Fitting a nanobody to a DUF3223 domain

How does a small binder grip a surface where acidic, basic and oily side chains lie close together? A charge that attracts one neighbor may repel the next, and any polar group taken out of water needs a new partner. Our target, a DUF3223 domain-containing protein from Roseobacteraceae, poses this problem, and our binder is a nanobody. All structures and outcomes here are computed predictions, and none has been checked by experiment.

Target sequence: MARAQPVNIGGIDFPKKSAALAHFRGILYRFEFEERISGADEEFLNAAIERHPDYLAKTGVGIEHFFVGRGDFGTRCFWIRRIDGTEVRFSFKSCV

Starting nanobody: DVQLQESGGGSVQAGGSLTLSCTASGLISRISTMGWYRQAPGKERELIATISSSRIIDYKDSVQGRFIITRDNTGDNTKSTVTLQMNRLKPEDTAVYYCNTLDEYTDVRTWGQGTRVTVSS

Modelled complex:
Amino acid sequence: MARAQPVNIGGIDFPKKSAALAHFRGILYRFEFEERISGADEEFLNAAIERHPDYLAKTGVGIEHFFVGRGDFGTRCFWIRRIDGTEVRFSFKSCV
Amino acid sequence: DVQLQESGGGSVQAGGSLTLSCTASGLISRISTMGWYRQAPGKERELIATISSSRIIDYKDSVQGRFIITRDNTGDNTKSTVTLQMNRLKPEDTAVYYCNTLDEYTDVRTWGQGTRVTVSS
């Protein structure tokens, strides 16, 4: 049996990566397409994006807010609206 | 960079048809997806249709069967054009329609300026 690999993201302790992925999916399906993410979910994503290997490129000039948008093949995806009005999507799997 | 030019908006009576066009120029080889969104007064911008470079198409349920999205490269592959043929238009289709593109490498989304469609009853 593989050992569980606990992970802490945004001050939340997950017993393994699959639990963290489920948390991201929970946020992803809580919002409509193009809807701004707010509250504790926004705070979590602000912490989570720092784990993304391309976080500087994704953040750009600064994050205004996160929202849910389209991913590949019609899936749901997290997006950043930057303070300069540009928008970029990112993979939450890259944050774990 | 990609530049977008939208056209084809206007006013039409219910039951009529309009064709919207959006031409992307510049670094079109980086475009993975082109799409049409719309925004009615007081509402959120909503997806209407998308088409990928491999011609995978997705429609919002309320327009499926009435709207047809197509995509083609023109000008010796210097331009990519997406067209939205809108048939059997209803007053609830009244909105500003926005074309967009997605950059394949950066995942950055670029919007057109929008074109107004008004459908009178």
């Amino acid at each position: 049996m593989a050992r569980a690999q606990p992970v802490n993201i945004g001050g939340i302790d997950f017993p393994k990566k699959s639990a963290a992925l489920a948390h991201f999916r929970g946020i992803l399906y809580r919002f409509e397409f193009e809807e701004r993410i707010s509250g504790a979910d926004e705070e979590f994503l602000n912490a989570a994006i720092e784990r993304h290997p391309d976080y500087l490129a994704k953040t750009g000039v600064g994050i205004e807010h996160f929202f849910v948008g389209r991913g590949d093949f019609g899936t749901r995806c997290f997006w950043i609206r930057r303070i300069d009005g540009t928008e970029v999507r990112f993979s939450f799997k890259s944050c774990v | 960079d990609v530049q977008l030019q939208e056209s084809g908006g206007g006013s039409v009576q219910a039951g009529g048809s309009l064709t919207l066009s959006c031409t992307a120029s510049g670094l079109i080889s980086r475009i993975s997806t082109m799409g049409w969104y719309r925004q009615a007064p007081g509402k959120e911008r909503e997806l209407i249709a998308t088409i990928s470079s491999s011609r995978i198409i997705d429609y919002k349920d309320s327009v499926q069967g009435r709207f047809i999205i197509t995509r083609d490269n023109t000008g010796d592959n210097t331009k990519s054009t997406v067209t939205l043929q809108m048939n059997r238009l209803k007053p609830e289709d009244t909105a500003v329609y926005y074309c967009n593109t997605l950059d394949e490498y950066t995942d950055v989304r670029t919007w057109g300026q929008g074109t107004r469609v008004t459908v009178s009853s």

Residues are numbered sequentially along each chain, without an antibody numbering scheme. At the outset, the binder's CDR3 loop runs along a target strand, pairing backbone to backbone with the target's E87 and R89. From the binder's framework, Y37 rests against the target's E34, L47 lies against its R70, and W111 hydrogen bonds to its E87. Mutations are always in the binder, and each variant is built on and compared with the working design, the best so far.

1. Problem: What happens when we combine D58->L in CDR2 with R109->Y in CDR3? Solution: Predicted binding is much weaker, and the variant finds no reliable placement. The binder's D58 has no lasting contact to lose, but R109 forms salt bridges with the target's E34 and E87 and lies against its W79. Tyrosine carries no positive charge, which makes position 109 the likelier cause.

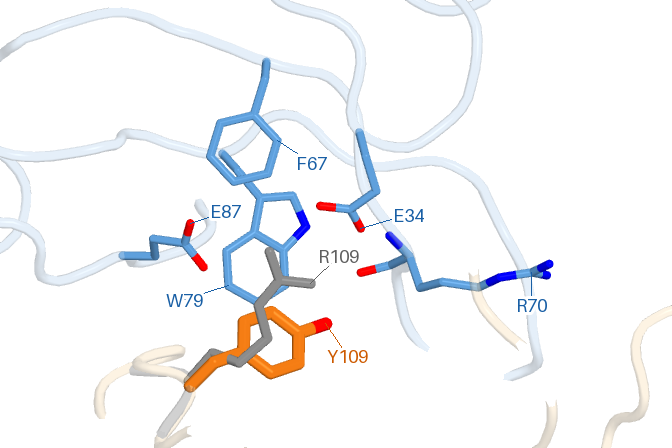
R109->Y is overlaid on the earlier pose near the target's E34, W79 and E87, with the old side chain gray, the new one orange and target residues blue. Each close-up shows one of several predicted models, with close polar atoms joined by dashes; the discussion ignores those that don't recur across predictions.

2. Problem: How does the design respond to I56->A and D58->T in CDR2, plus D107->S and V108->F in CDR3? Solution: It is predicted to bind far more weakly, with no trustworthy arrangement. Neither CDR2 residue holds the target beforehand. Serine gives up D107's salt bridges to the target's K58 and R89, and phenylalanine adds bulk where valine meets the target's V88. Either could matter.

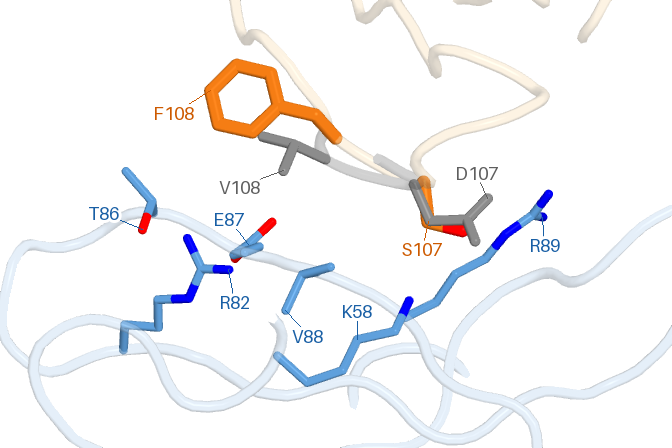
D107->S and V108->F are superimposed on the earlier pose beside the target's K58, V88 and R89.

3. Problem: Suppose we lengthen two acids, D58->E and D107->E. What follows? Solution: The pair is predicted to be helpful. E107 keeps the salt bridges to the target's K58 and R89 and the backbone hydrogen bond to R89, while E58 now grazes the target's G74. Extra reach may place the charges more comfortably, though we cannot credit either mutation alone. Both enter the working design.

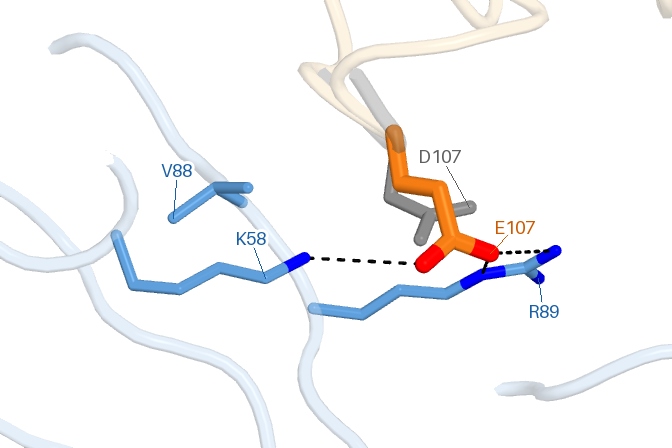
D107->E is shown with the target's K58, V88 and R89.

4. Problem: What about E58->D together with L102->I, V108->P and R109->T in CDR3? Solution: These are predicted to be very harmful, leaving no dependable docking. Threonine cannot replace R109's salt bridges to the target's E34 and E87. Proline also constrains the backbone between the binder residues that pair with the target strand, so it may add to the damage.

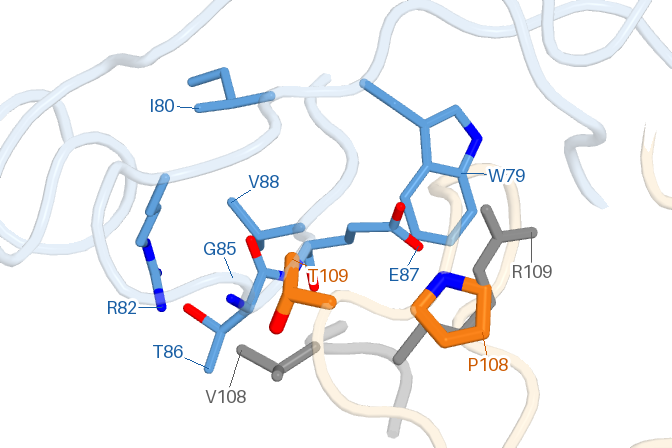
R109->T and V108->P are placed on the earlier pose near the target's W79, E87 and V88.

5. Problem: Can hydrophobic residues stand in for the glutamates, as E58->W and E107->L? Solution: Predicted binding becomes much weaker, and the complex is no longer well defined. Leucine leaves the target's K58 and R89 without their acidic partner, a plausible explanation. However, the large tryptophan replaces a residue that only skims the target's G74 and may bring its own trouble.

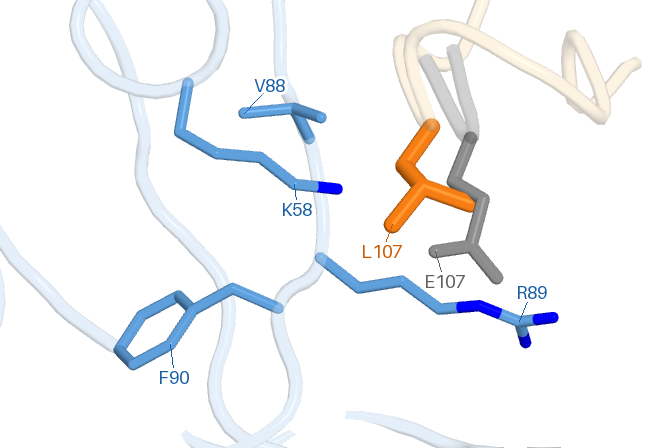
E107->L is overlaid on the earlier pose beside the target's K58 and R89.

6. Problem: What comes of rearranging the charges with E58->D, E107->H, V108->K and R109->E? Solution: The variant is predicted to bind much more weakly and has no convincing position. In the earlier arrangement, E109 would face the target's acidic E34 and E87, while histidine would offer its K58 and R89 no negative charge. The loop's charge pattern probably has to complement the target's.

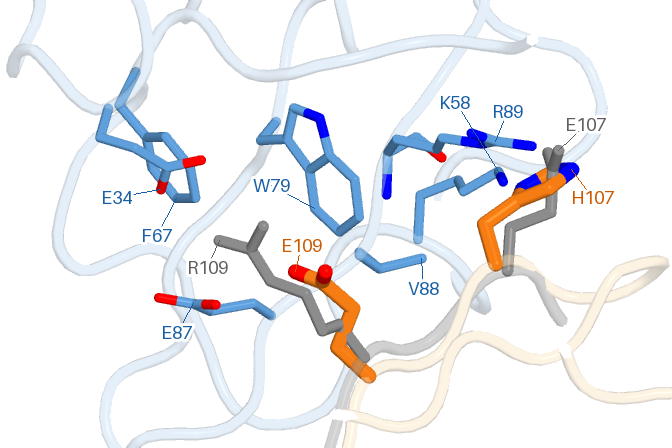
E107->H and R109->E are set on the earlier pose among the target's E34, K58, E87 and R89.

7. Problem: How do E58->K, T106->S, E107->L and R109->Y fare together? Solution: Heavy harm is predicted, and no credible complex emerges. The binder's T106 only brushes the target's K58 and V88, so trimming it seems minor. Removing the charges at both 107 and 109, and with them CDR3's salt bridges, is the more likely reason.

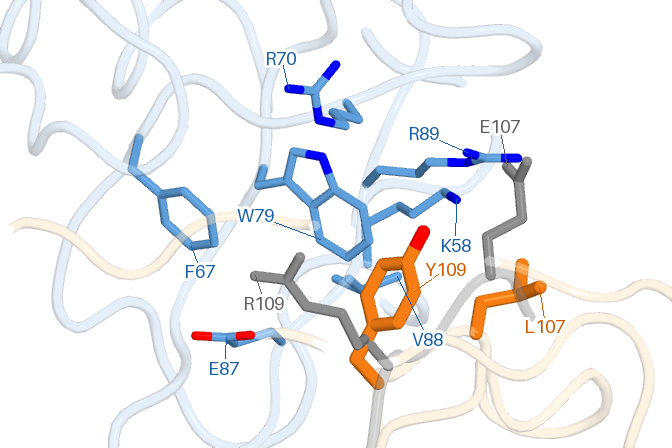
E107->L and R109->Y are superimposed on the earlier pose near the target's K58, W79, E87 and R89.

8. Problem: What does the single CDR2 mutation I56->Y do? Solution: Predicted binding is stronger. Isoleucine makes no persistent contact, whereas tyrosine settles against F73 in a target loop. The longer, flat side chain apparently reaches an aromatic surface that isoleucine misses. Since nothing else changes, the gain belongs to Y56, which joins the working design.

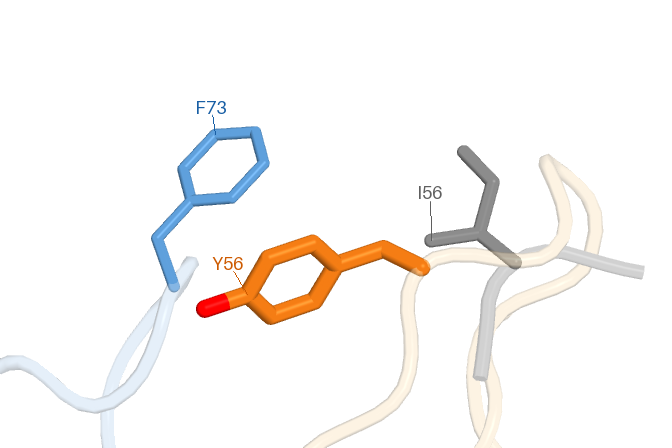
I56->Y is shown next to the target's F73.

9. Problem: Where do L102->T, E107->Y, V108->T and R109->K take us? Solution: Predicted binding is far weaker, with the binder's location left uncertain. Lysine keeps the positive charge at 109 but lacks the flat guanidinium group that may suit the target's E34, E87 and W79. Tyrosine also removes the acid facing the target's K58 and R89, so we cannot judge lysine separately.

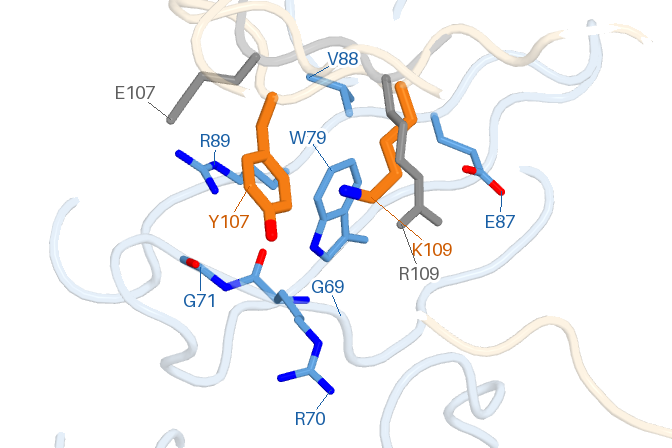
E107->Y and R109->K are overlaid on the earlier pose near the target's W79, E87 and R89.

10. Problem: What is the effect of E104->K and V108->M, both in CDR3? Solution: They are predicted to be harmless, with no clear gain. Position 104 holds no steady contact with either charge. Methionine keeps valine's contact with the target's V88 and extends to its T86, but touching more surface does not guarantee a benefit. The working design stays as it is.

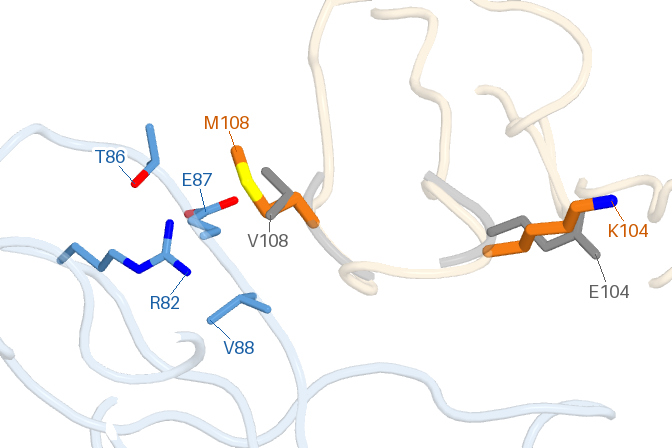
V108->M and E104->K are shown with the target's T86 and V88.

11. Problem: Can methionine replace arginine, with R109->M alone? Solution: This one mutation is predicted to be severely harmful, and the binder loses its defined placement. Methionine is long and flexible and could in principle lie against the target's W79, but it cannot form salt bridges with E34 and E87 there. We infer that arginine's charged tip is central to the interface.

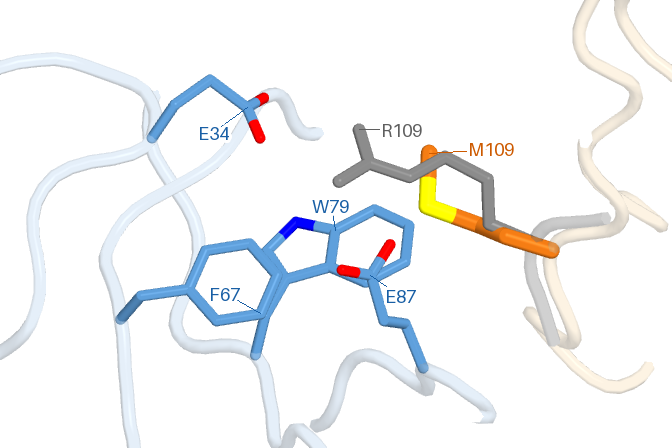
R109->M is placed on the earlier pose among the target's E34, F67, W79 and E87.

12. Problem: What if S54->G in CDR2 accompanies V108->M? Solution: Predicted binding is essentially unchanged. Position 54 makes no regular contact before or after, and M108 leans on the target's T86 where valine meets V88. The binder's Y56 gains a hydrogen bond to the backbone of the target's F73, yet no net advantage results. Neither mutation is adopted here.

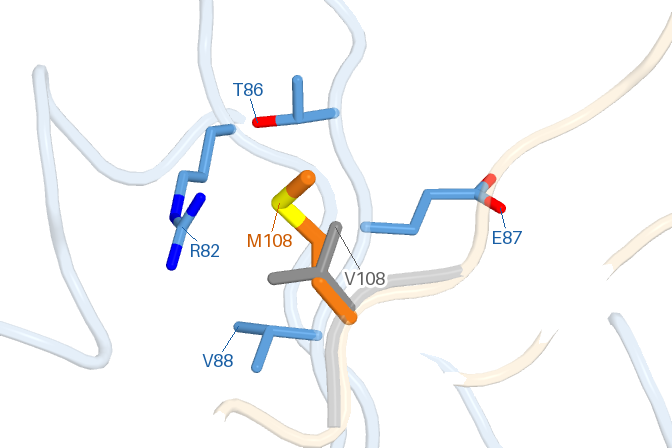
V108->M is shown beside the target's T86 and V88.

13. Problem: How does the design take Y56->D? Solution: It is predicted to bind more weakly. Tyrosine's packing against the target's F73 disappears, and aspartate establishes nothing in its place. A short, charged side chain seems poorly suited to reaching and covering a phenyl ring. We keep Y56.

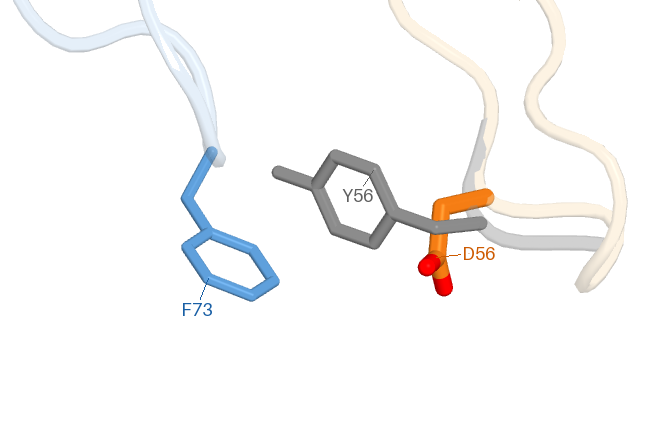
Y56->D is shown near the target's F73.

14. Problem: What happens with S54->G, I57->L, E104->K and V108->M all at once? Solution: The variant is predicted to bind more tightly. M108 covers the target's T86 and V88, and Y56 hydrogen bonds to the backbone of the target's F73, while binder positions 54, 57 and 104 have no stable contacts. Those gains also appear in variants 10 and 12 without benefit, so they do not explain the result. I57->L in CDR2 is the new ingredient, but it is not tested alone. All four mutations pass into the working design.

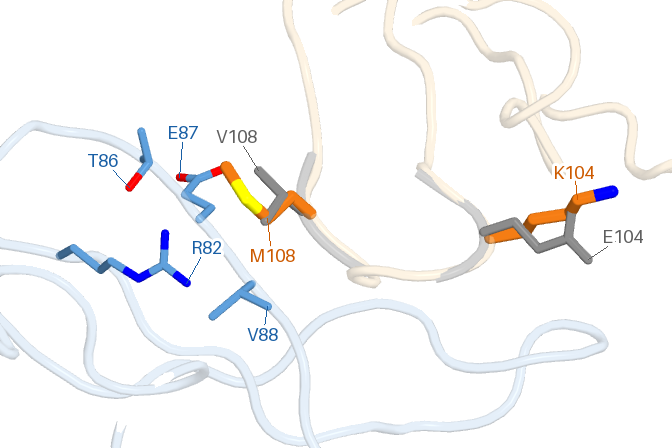
V108->M and E104->K are shown alongside the target's T86, E87 and V88.

15. Problem: What should we expect from Y56->N, E107->D, M108->Q and R109->H? Solution: Much weaker binding is predicted, with no settled complex. Aspartate at 107 makes the salt bridges in the starting design, so it is an unlikely main cause. Histidine is shorter than arginine and mostly uncharged, a poor partner for the target's E34 and E87. Replacing Y56 and M108 may also cost packing on the target's F73 and V88.

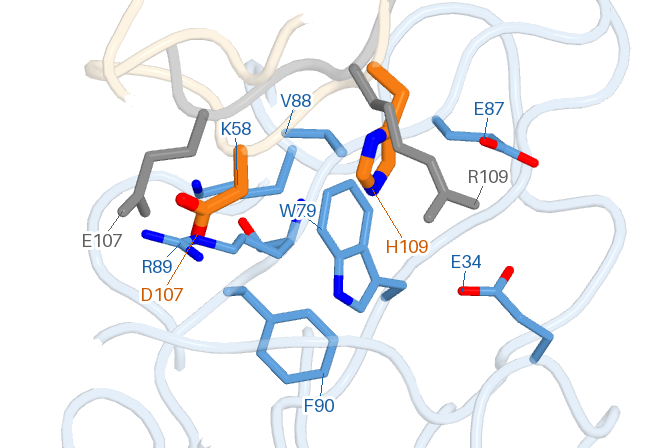
E107->D and R109->H are superimposed on the earlier pose near the target's E34, K58, E87 and R89.

16. Problem: How does CDR3 handle L102->M, T106->R, E107->Y and R109->Y? Solution: The set is predicted to be highly harmful, and no reliable binding mode remains. Tyrosines cannot reproduce the ionic pairing at 107 and 109. Arginine at 106 may also put a positive charge near the target's K58, although the separate effects are unresolved.

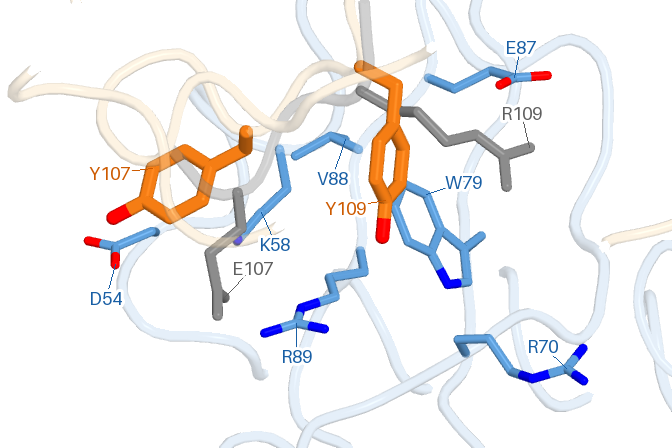
R109->Y and E107->Y are overlaid on the earlier pose beside the target's K58, W79, E87 and R89.

17. Problem: What if we restore four starting residues, with G54->S, Y56->I, E58->D and M108->V? Solution: Predicted binding is weaker. I56 loses tyrosine's hold on the target's F73 and G74. In the working design E58 forms a salt bridge with the target's R70, which the shorter D58 merely grazes. V108 no longer reaches the target's T86, and R109 loses contact with its F67. Variant 8 suggests that losing Y56 accounts for part of the decline.

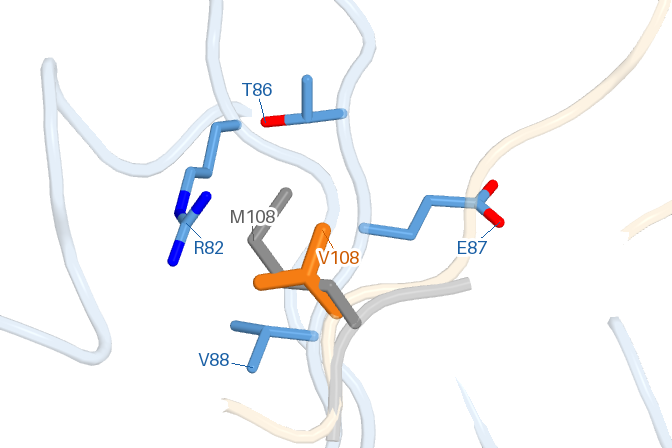
M108->V is shown with the target's T86 and V88.

18. Problem: What results from pairing Y56->V with E107->Y? Solution: The variant is predicted to bind far more weakly and cannot be placed with confidence. Valine probably falls short of the target's F73, but designs with isoleucine or aspartate at 56 still dock. That points to the loss of E107's salt bridges with the target's K58 and R89 as the larger problem.

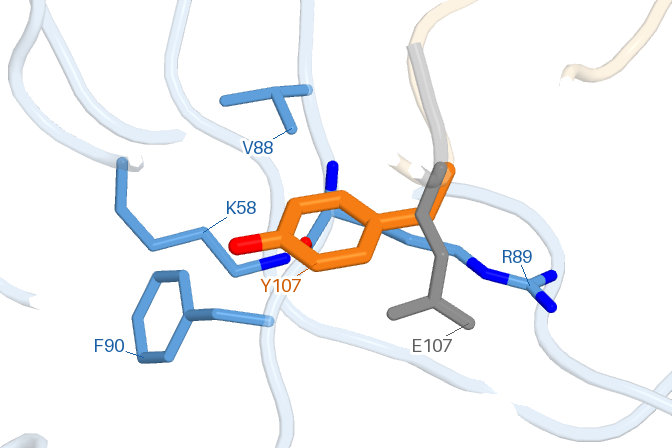
E107->Y is set on the earlier pose next to the target's K58 and R89.

19. Problem: What does L102->R do by itself? Solution: It is predicted to do great harm, leaving the binder without a dependable position. Leucine makes only glancing contact with the target's W79 and R89, so lost packing hardly explains this. Arginine may crowd the interface or repel the target's R89. Even a lightly touching position can be restrictive.

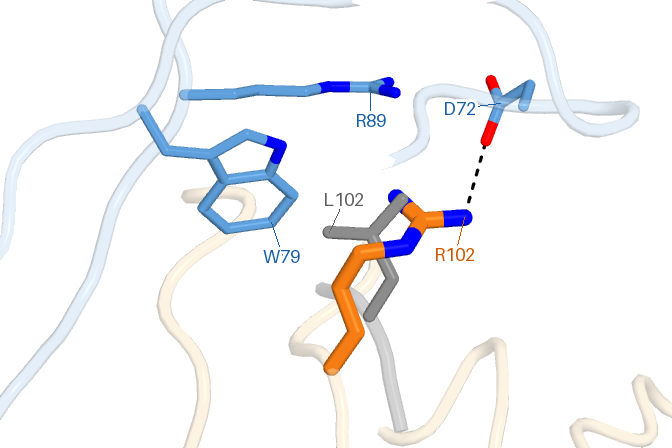
L102->R is shown near the target's D72, W79 and R89.

The best design overall is variant 14, which carries S54->G, I56->Y, I57->L, D58->E, E104->K, D107->E and V108->M. It is predicted to bind much more tightly than the starting nanobody, with a confidently modelled interface.

Final nanobody: DVQLQESGGGSVQAGGSLTLSCTASGLISRISTMGWYRQAPGKERELIATISSGRYLEYKDSVQGRFIITRDNTGDNTKSTVTLQMNRLKPEDTAVYYCNTLDKYTEMRTWGQGTRVTVSS

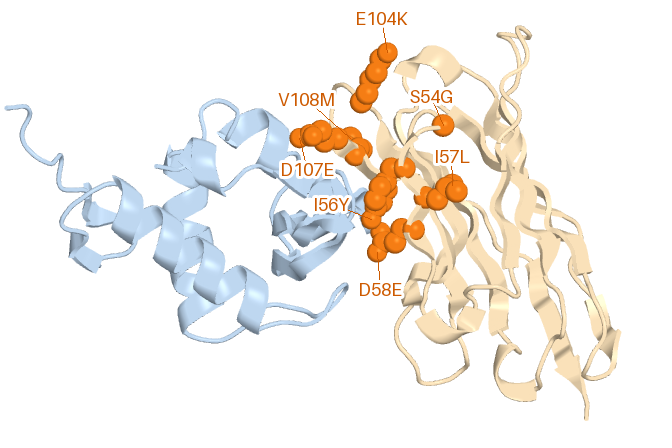
The whole final complex is shown with the target pale blue, the binder pale orange and the side chains that differ from the start as orange spheres.

What does this target want from a binder? The predictions favor a CDR3 that pairs with the target strand and matches its charges. Binder position 109 calls for arginine, bridging to the target's E34 and E87 and lying against its F67 and W79. Position 107 calls for an acid facing the target's K58 and R89, though that evidence comes from combined mutations. Between them, methionine or valine at 108 suits the target's V88.

Around this core, the predictions favor tyrosine at binder position 56 against the target's F73, and the best design has glutamate at 58 reaching the target's R70. The framework contributes L47 against that same R70, and W111 hydrogen bonding to the target's E87. The predictions argue against removing or reversing the charges at 107 and 109, putting aspartate at 56, or introducing arginine at 102.